# A minibinder against a helical face of a DUF1330 protein

The surface covered by the binder was a helical face of the DUF1330 domain-containing protein from Rhizobium sp. NFR03, together with a neighboring strand. Nonpolar side chains lay along its middle, and charged ones lined its edges. The 68-residue starting minibinder met this surface with its first two helices and the loop between them.

Target sequence: MTASDNLQAMLNKAEEQLPDGEPIFMLNLLRYRHEATYENGEDFAPCSGREAYFTRYIPAFAKATEGYGIEPFWIGKVGSLLIAPPDELWDDIAIVRYPDFVTFRRMADSVEYHRDAEPHRLAALADWRLIASTQIPIPH

Starting binder: SESNLDRLIAQFKQVMEFLKGMSPKSQAKYLRFFLSFAEAEFEDSDDEEDRRDLEKLKAIISKAIDSL

Co-folded model of the target and the binder:
């Protein structure tokens, strides 16, 4: 099974597991490379992985998905992994709101995302998790 | 420091290049996000020079937002 076939299988499974027509809150757990590393020989100025993520990936992502209704919901720095498996390490947490999972899939399948944004994400990140959720209102 | 401010200005210019072609409203939204990122980079600094550099960067970004 190719990496592309594996991605499509994961997207198909997620679409079956998630409700239709509801906002999806995509949890990102992010660990940055010390230095952004481009595997296809792209010629970008040296910078940290975190710098590449915020100054290259996010703007390119925003441009590739303009009009999709995708919004940052919450972003924070990890201060402590208070209770976690040994050796677990994350630098930042981001929650991104998608209008629905179909919109996430539209982004994930787009030529613009893969051409303009994804190389910067892969250059920036040593590891990551993408966890799709739906919001549960919390009473005050 | 001037070299730290120069690095931050270069980062800002790079962000502007990636945003090129987006609507002014969309550009402004992501520049405000970048401003929050820049503030977080200095959150734990007690250095007065860092504080002055951040304020200069914020002014540059704010002027760019206002001109959109």
């Amino acid at each position: 099974m190719t990496a592309s076939d594996n991605l499509q299988a994961m997207l198909n499974k997620a679409e079956e597991q998630l409700p239709d027509g509801e906002p999806i809150f995509m949890l990102n757990l992010l660990r940055y490379r010390h230095e952004a590393t481009y595997e296809n020989g792209e010629d970008f100025a040296p910078c940290s992985g975190r710098e590449a993520y915020f100054t290259r990936y996010i703007p390119a992502f925003a441009k590739a998905t303009e009009g999709y209704g995708i919004e940052p919901f919450w972003i924070g720095k990890v201060g402590s992994l208070l209770i976690a498996p040994p050796d677990e390490l994350w630098d930042d947490i981001a929650i991104v709101r998608y209008p629905d999972f179909v919109t996430f899939r539209r982004m994930a399948d787009s030529v613009e995302y893969h051409r303009d944004a994804e190389p910067h994400r892969l250059a920036a990140l040593a590891d990551w998790r993408l966890i799709a959720s739906t919001q549960i209102p919390i009473p005050h | 420091s001037e070299s730290n401010l120069d690095r931050l200005i270069a980062q800002f210019k790079q962000v502007m290049e990636f945003l090129k072609g987006m609507s002014p409203k969309s550009q402004a939204k992501y520049l405000r996000f970048f401003l929050s990122f820049a503030e977080a980079e200095f959150e734990d600094s007690d250095d007065e020079e860092d504080r002055r550099d951040l304020e200069k960067l914020k002014a540059i970004i704010s002027k760019a937002i206002d001109s959109l």

All structures and binding effects described here were computed, and none of the binders was made or tested. Each step introduced one or two mutations into the running best, which changed only when a variant improved on it.

## The nonpolar center and its borders

Step 1, L19D/F37W, altered binder Leu19, which rested on target Pro59, and binder Phe37, which lay against target Arg50 and Phe54. The predicted effect was negative. The variant could not be placed reliably on the target, so neither the added charge nor the larger ring could be singled out.

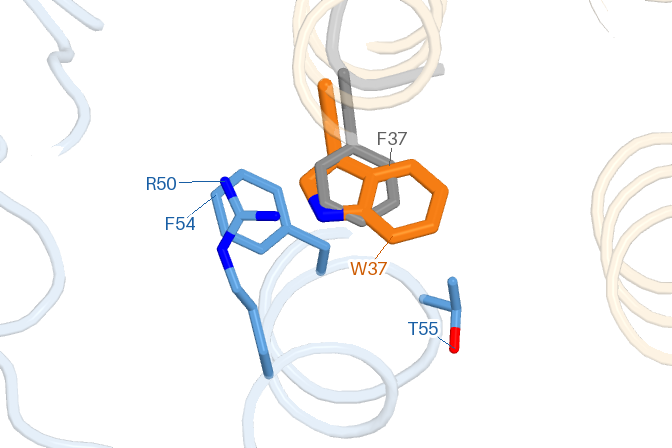
F37W beside target Arg50, Phe54 and Thr55, with the old side chain gray, the new one orange and target residues blue. In every panel, a dashed line is a polar contact in that particular model; a bond that most other predictions lack is treated as absent in the text.

In step 2, E41K reversed the charge of binder Glu41, a second-helix residue salt-bridged to target Arg50. The predicted effect was neutral, and the starting design was retained. Lys41 paired with target Glu51 instead, so one salt bridge probably compensated for the other.

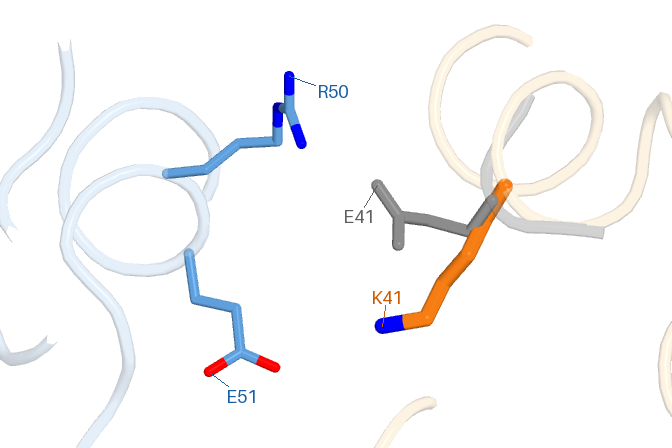
E41K with target Arg50 and Glu51.

Step 3 was V15L/F33E. Binder Val15 had touched target Thr55 and Pro59, and binder Phe33 had touched target Phe54, Ile58 and Ile75. The pair had a negative predicted effect, and no dependable binding arrangement emerged. A carboxylate on that nonpolar patch may have been costly, although the larger leucine could also have contributed.

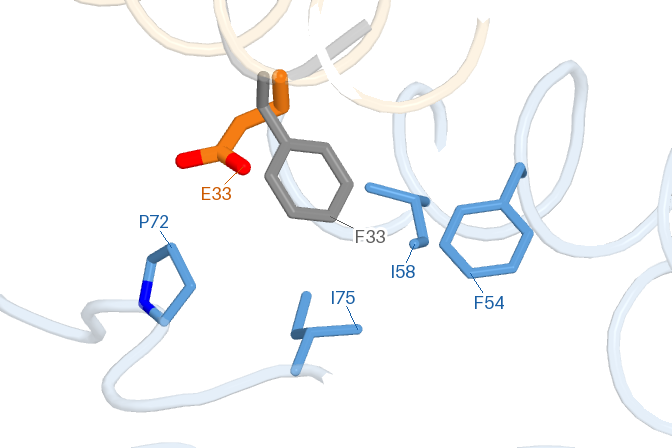
F33E laid onto the earlier design's pose, near target Phe54, Ile58, Pro72 and Ile75.

Step 4, F18I, replaced a first-helix ring that contacted target Arg56, Pro59, Ala60 and His120. The predicted effect was strongly positive, and the variant became the running best. Ile18 kept these neighbors except His120 and made a backbone hydrogen bond to target Lys63. Binder Tyr30 gained a hydrogen bond to the backbone of target Phe54, while binder Gln14 lost its bond to Arg56. The more compact side chain may have let the helix settle better.

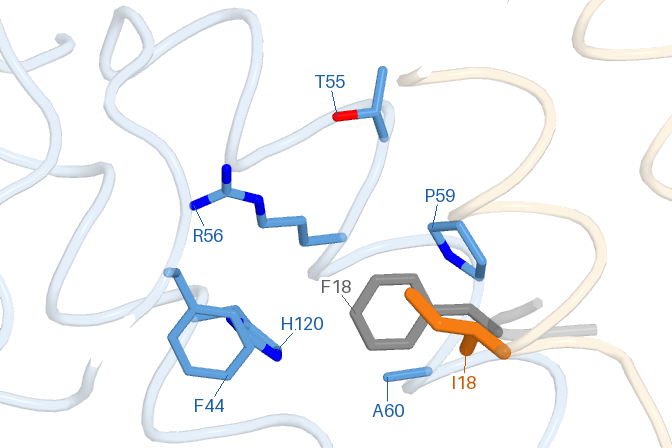
F18I among target Arg56, Pro59, Ala60 and His120.

Step 5, Q11E/F33Y, changed binder Gln11 and Phe33, which in the running best touched target Thr55 and Ile75, respectively. Here the predicted effect was negative. Both contacts survived and Tyr33 also reached target Phe54, but Glu11 sat close to target Glu51. Charge repulsion was a plausible cause, as was the new hydroxyl in nonpolar surroundings.

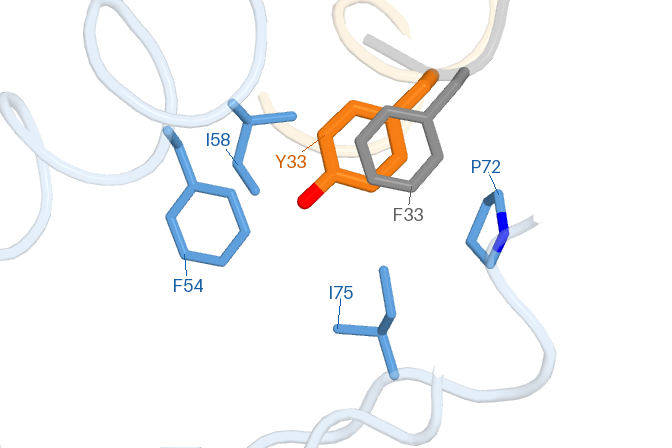
F33Y with target Phe54, Ile58, Pro72 and Ile75.

In step 6, Y30W enlarged binder Tyr30, which lay on target Ile58 and Pro59 and bonded to the Phe54 backbone. A large negative effect was predicted. Trp30 contacted target Ile58, Phe61, Ala62 and Pro72, but binder Ile18 and Lys20 lost their backbone hydrogen bonds to target Lys63. The bulky indole apparently made room for itself at the expense of other contacts.

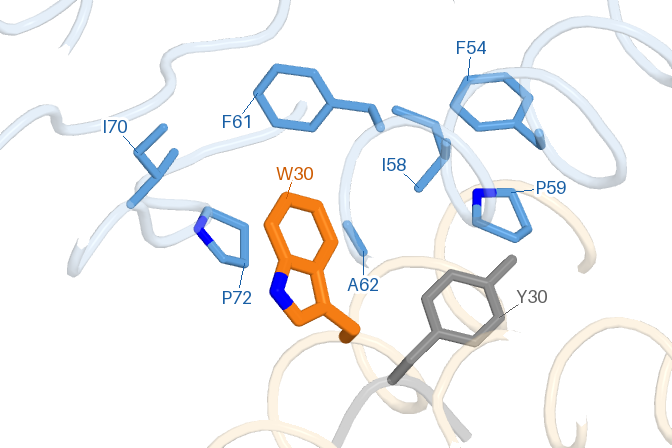
Y30W among target Phe54, Ile58, Pro59, Phe61, Ala62 and Pro72.

## The rim around target Arg50 and Glu51

Step 7, A40S/K58E, involved binder Ala40, which only grazed target Lys77, and binder Lys58, a third-helix residue with no lasting target contact. The predicted effect was large and positive, and both mutations were carried forward. Ser40 hydrogen-bonded to target Arg50 and, through its backbone, to Lys77, while binder Gln14 gained bonds to target Thr55 and Arg56. The hydroxyl offered the more direct explanation, but Glu58, though also without a steady contact, changed the net charge and was never tried alone.

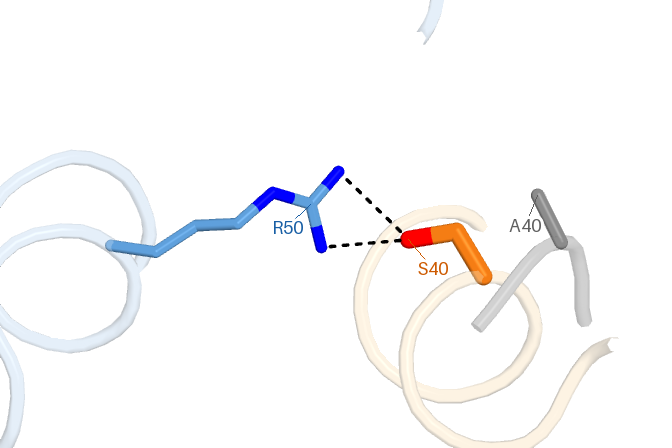
A40S near target Arg50, with the old binder laid onto the new pose.

Step 8, Q11Y, replaced a first-helix glutamine that hydrogen-bonded to target Glu51 and lay against it and Thr55. With an essentially neutral predicted effect, the mutation was not kept. Tyr11 made the same contacts, suggesting that its hydroxyl could stand in for the amide.

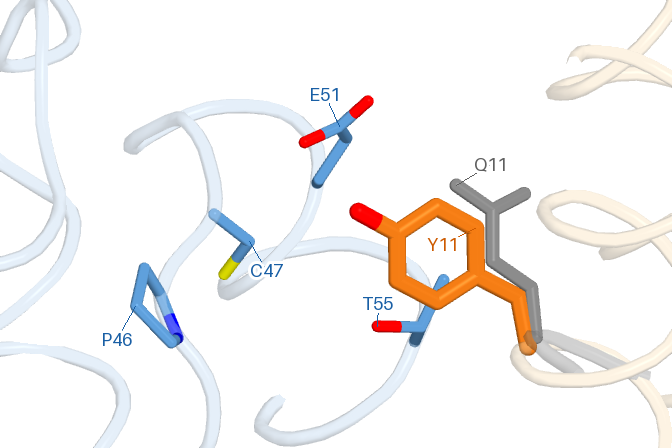
Q11Y with target Pro46, Cys47, Glu51 and Thr55.

In step 9, E41H exchanged the binder's salt-bridge partner for target Arg50. The predicted effect was strongly negative. His41 merely brushed target Glu51, and binder Gln11 and Gln14 lost hydrogen bonds to target Glu51 and Thr55. Unlike glutamate or the earlier lysine, a mostly uncharged histidine probably could not form an ion pair on this rim.

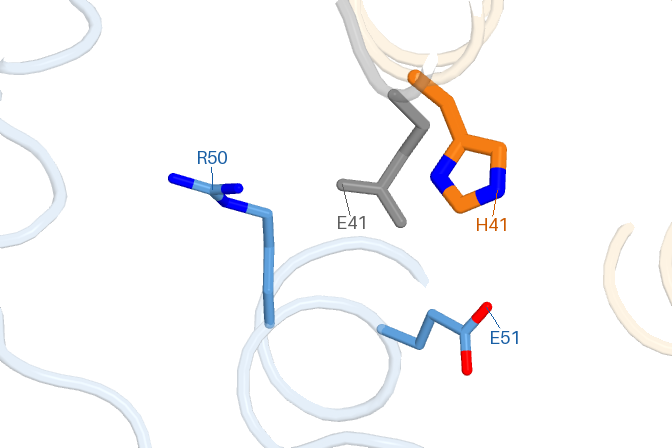
E41H beside target Arg50 and Glu51.

## The binder's loop and adjoining helical turns

Step 10, I18V, trimmed binder Ile18, which covered target Arg56, Pro59 and Ala60. This had a negative predicted effect. Val18 kept the backbone bond to target Lys63, but its side chain reached only Pro59, and binder Gln14 lost its hydrogen bonds. Valine seemed too short to fill the site.

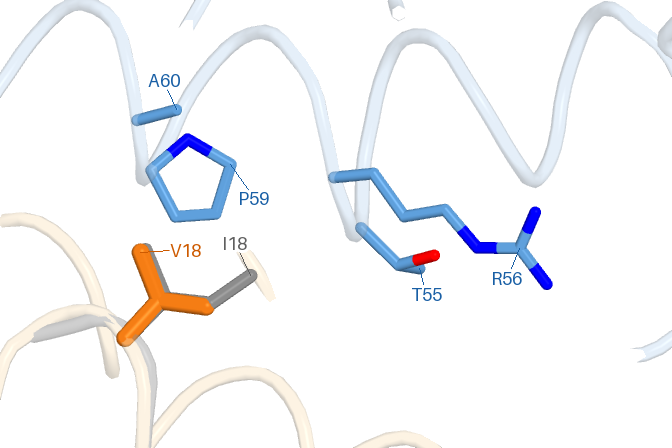
I18V with target Thr55, Arg56, Pro59 and Ala60.

Step 11, L19H/K20R, changed binder Leu19, on target Pro59, and binder Lys20, whose backbone bonded to target Lys63. Their joint predicted effect was negative. His19 still touched Pro59, but Arg20 held no stable contact, and the hydrogen bonds of binder Gln14 disappeared. Either mutation might have disturbed the turn from helix into loop.

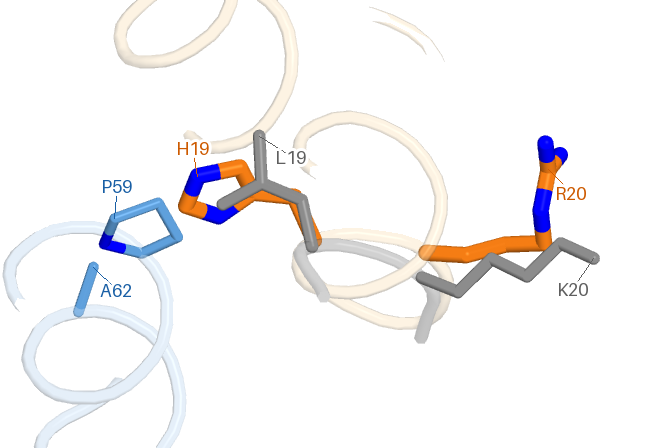
L19H/K20R near target Pro59 and Ala62.

In step 12, Y30I removed a second-helix ring that by then rested on target Ile58, Ala62 and Pro72. The prediction was a negative effect. Ile30 touched only target Pro59 and Ala62, and binder Gln14 lost its bond to the backbone of target Thr55. Tyrosine probably offered a reach that isoleucine lacked, without the bulk of tryptophan.

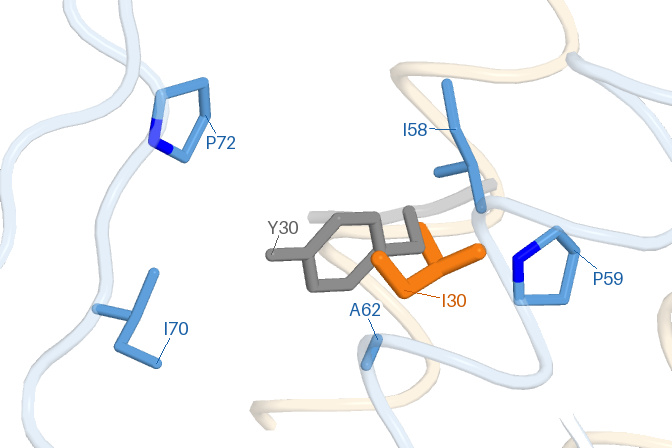
Y30I among target Ile58, Pro59, Ala62 and Pro72.

Step 13 was Q14D/M22K. Binder Gln14 had hydrogen-bonded to target Thr55 and Arg56, and Met22, in the binder's loop, had lain across target Ala62, Lys63 and Glu66. The predicted effect was large and negative. Asp14 made no persistent contact, perhaps being too short. Lys22 formed a salt bridge with Glu66, yet binder Ser23 lost its bonds to that residue, so either mutation could have been responsible.

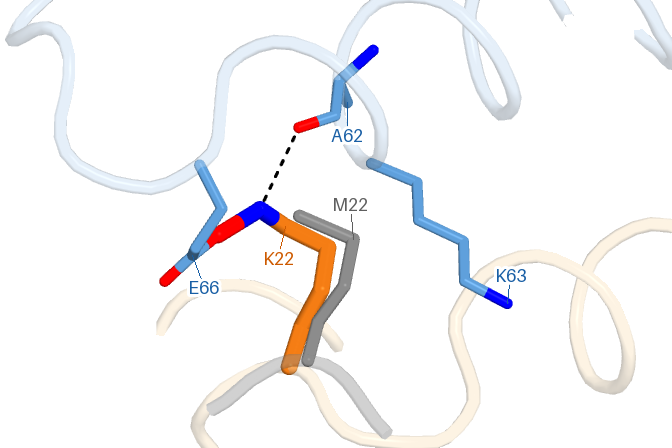
M22K with target Ala62, Lys63 and Glu66.

Step 14, I18M, put a flexible chain where binder Ile18 met target Arg56, Pro59 and Ala60. Its predicted effect was strongly negative. Met18 touched the same residues but lacked the backbone bond to target Lys63, and binder Gln14 no longer bonded to target Thr55. Taken with phenylalanine and valine, this suggested a site suited to both the size and the branching of isoleucine.

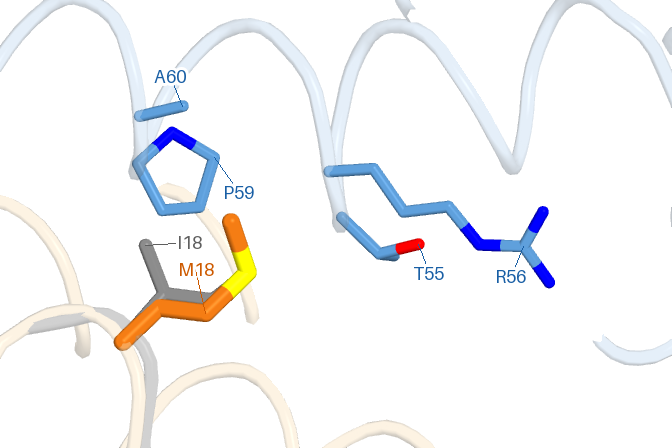
I18M beside target Thr55, Arg56, Pro59 and Ala60.

In step 15, S26T added a methyl group to binder Ser26, which lightly touched target Glu66 from the start of the second helix. The effect was predicted to be negative. Thr26 had no steady partner, binder Ser23 lost its bonds to Glu66, and binder Gln14 lost its bond to target Arg56. The branch may have crowded the adjacent loop.

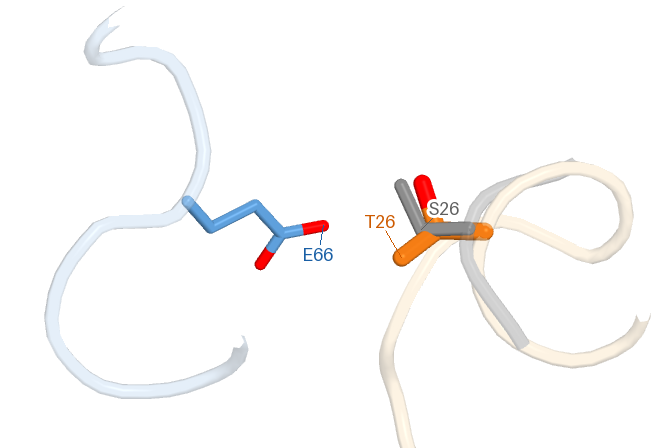
S26T near target Glu66.

## The target's strand and the ends of its helical face

Step 16, F33I, replaced the second-helix ring lying against target Phe54, Ile58 and Ile75. The predicted effect was positive, making this variant the running best. Ile33 touched target Pro72 instead, and binder Arg7 lost its salt bridge to target Glu51. These contacts did not explain the gain.

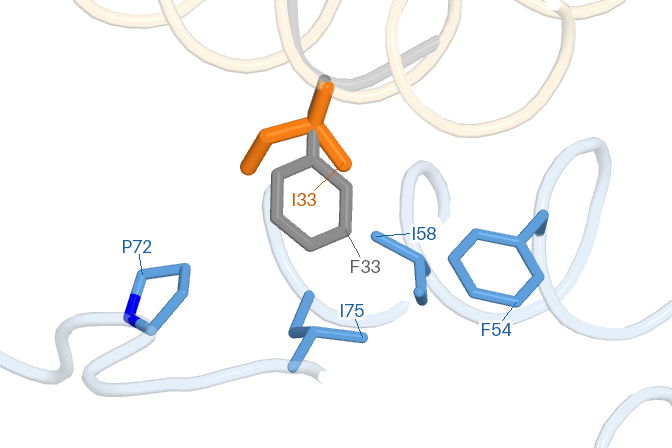
F33I with target Phe54, Ile58, Pro72 and Ile75.

Step 17 repeated Q11Y in this background, where binder Gln11 still bonded to target Glu51 and touched Thr55. Again the predicted effect was neutral, and glutamine stayed. Tyr11 preserved those contacts, and shifts elsewhere may have canceled out: binder Arg7 regained its salt bridge, but binder Glu41 approached the like charge of Glu51 and binder Ser23 lost a bond to target Glu66.

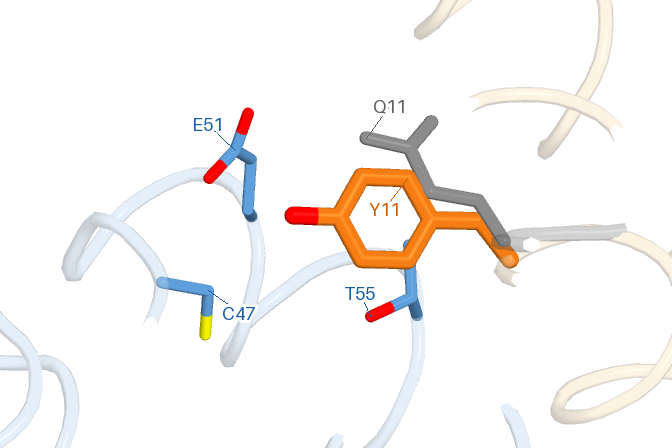
Q11Y beside target Cys47, Glu51 and Thr55.

Step 18, M22L/F37W, altered binder Met22, on target Ala62, Lys63 and Glu66, and binder Phe37, on target Arg50, Glu51, Phe54 and Thr55. The combination had a negative predicted effect. Leu22 kept its neighbors, but Trp37 lost Arg50, and binder Gln11 and Gln14 gave up some contacts. Either new shape might have shifted the first helix.

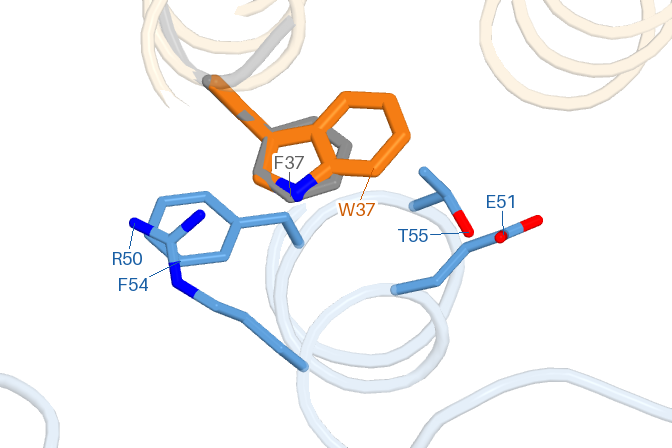
F37W among target Arg50, Glu51, Phe54 and Thr55.

In step 19, M22F placed a ring where binder Met22 spanned target Ala62, Lys63 and Glu66. A strongly negative effect was predicted. Phe22 touched the same residues and salt bridges formed elsewhere, but binder Gln11 and Gln14 lost contacts around target Thr55 and Arg56. Methionine's slender, flexible, nonpolar chain may have fitted here without displacing the first helix.

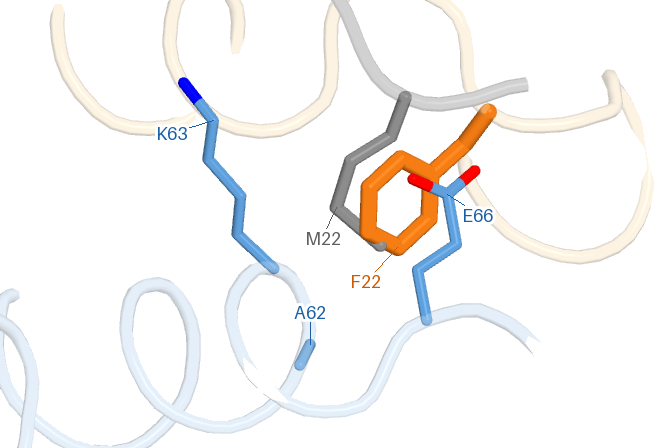
M22F with target Ala62, Lys63 and Glu66.

## The interface as a whole

The best design overall came from step 16 and carried F18I/F33I/A40S/K58E. Relative to the start, the predicted effect was strongly positive, and the interface was modeled with confidence.

Final binder: SESNLDRLIAQFKQVMEILKGMSPKSQAKYLRIFLSFAESEFEDSDDEEDRRDLEKLEAIISKAIDSL

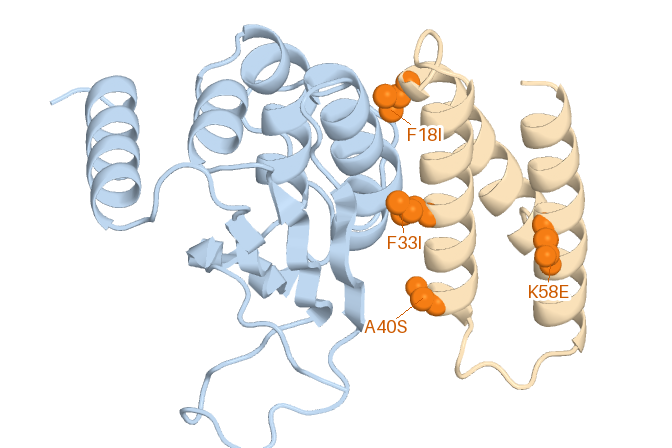
The final complex, with the target pale blue, the binder pale orange and the side chains changed by F18I/F33I/A40S/K58E as orange spheres.

The predictions favored a binder with a closely fitted nonpolar center. The clearest preferences were isoleucine at position 18, over target Arg56, Pro59 and Ala60, and tyrosine at 30, over target Ile58, Ala62 and Pro72. Methionine was preferred at 22 and isoleucine at 33. Binder Val15, Leu19, Phe34 and Phe37 completed this surface, although none was varied alone.

Around that center, the models favored polar partners. Binder Gln14 bonded to target Thr55, and many poorer variants weakened its contacts. The binder's loop held target Lys63 and Glu66 through Lys20 and Ser23, with a small serine preferred nearby at 26. Position 11 accepted glutamine or tyrosine as a hydrogen-bond donor to target Glu51, and position 41 did best with a side chain able to form a salt bridge. Binder Ser40 engaged target Arg50 and Lys77, though its benefit was seen only together with Glu58.

The predictions argued against larger rings at binder positions 22 and 30, phenylalanine, valine or methionine at 18, branching at 26 and histidine at 41. Less certainly, because the mutations came in pairs, they disfavored acidic residues at 11, 14, 19 and 33.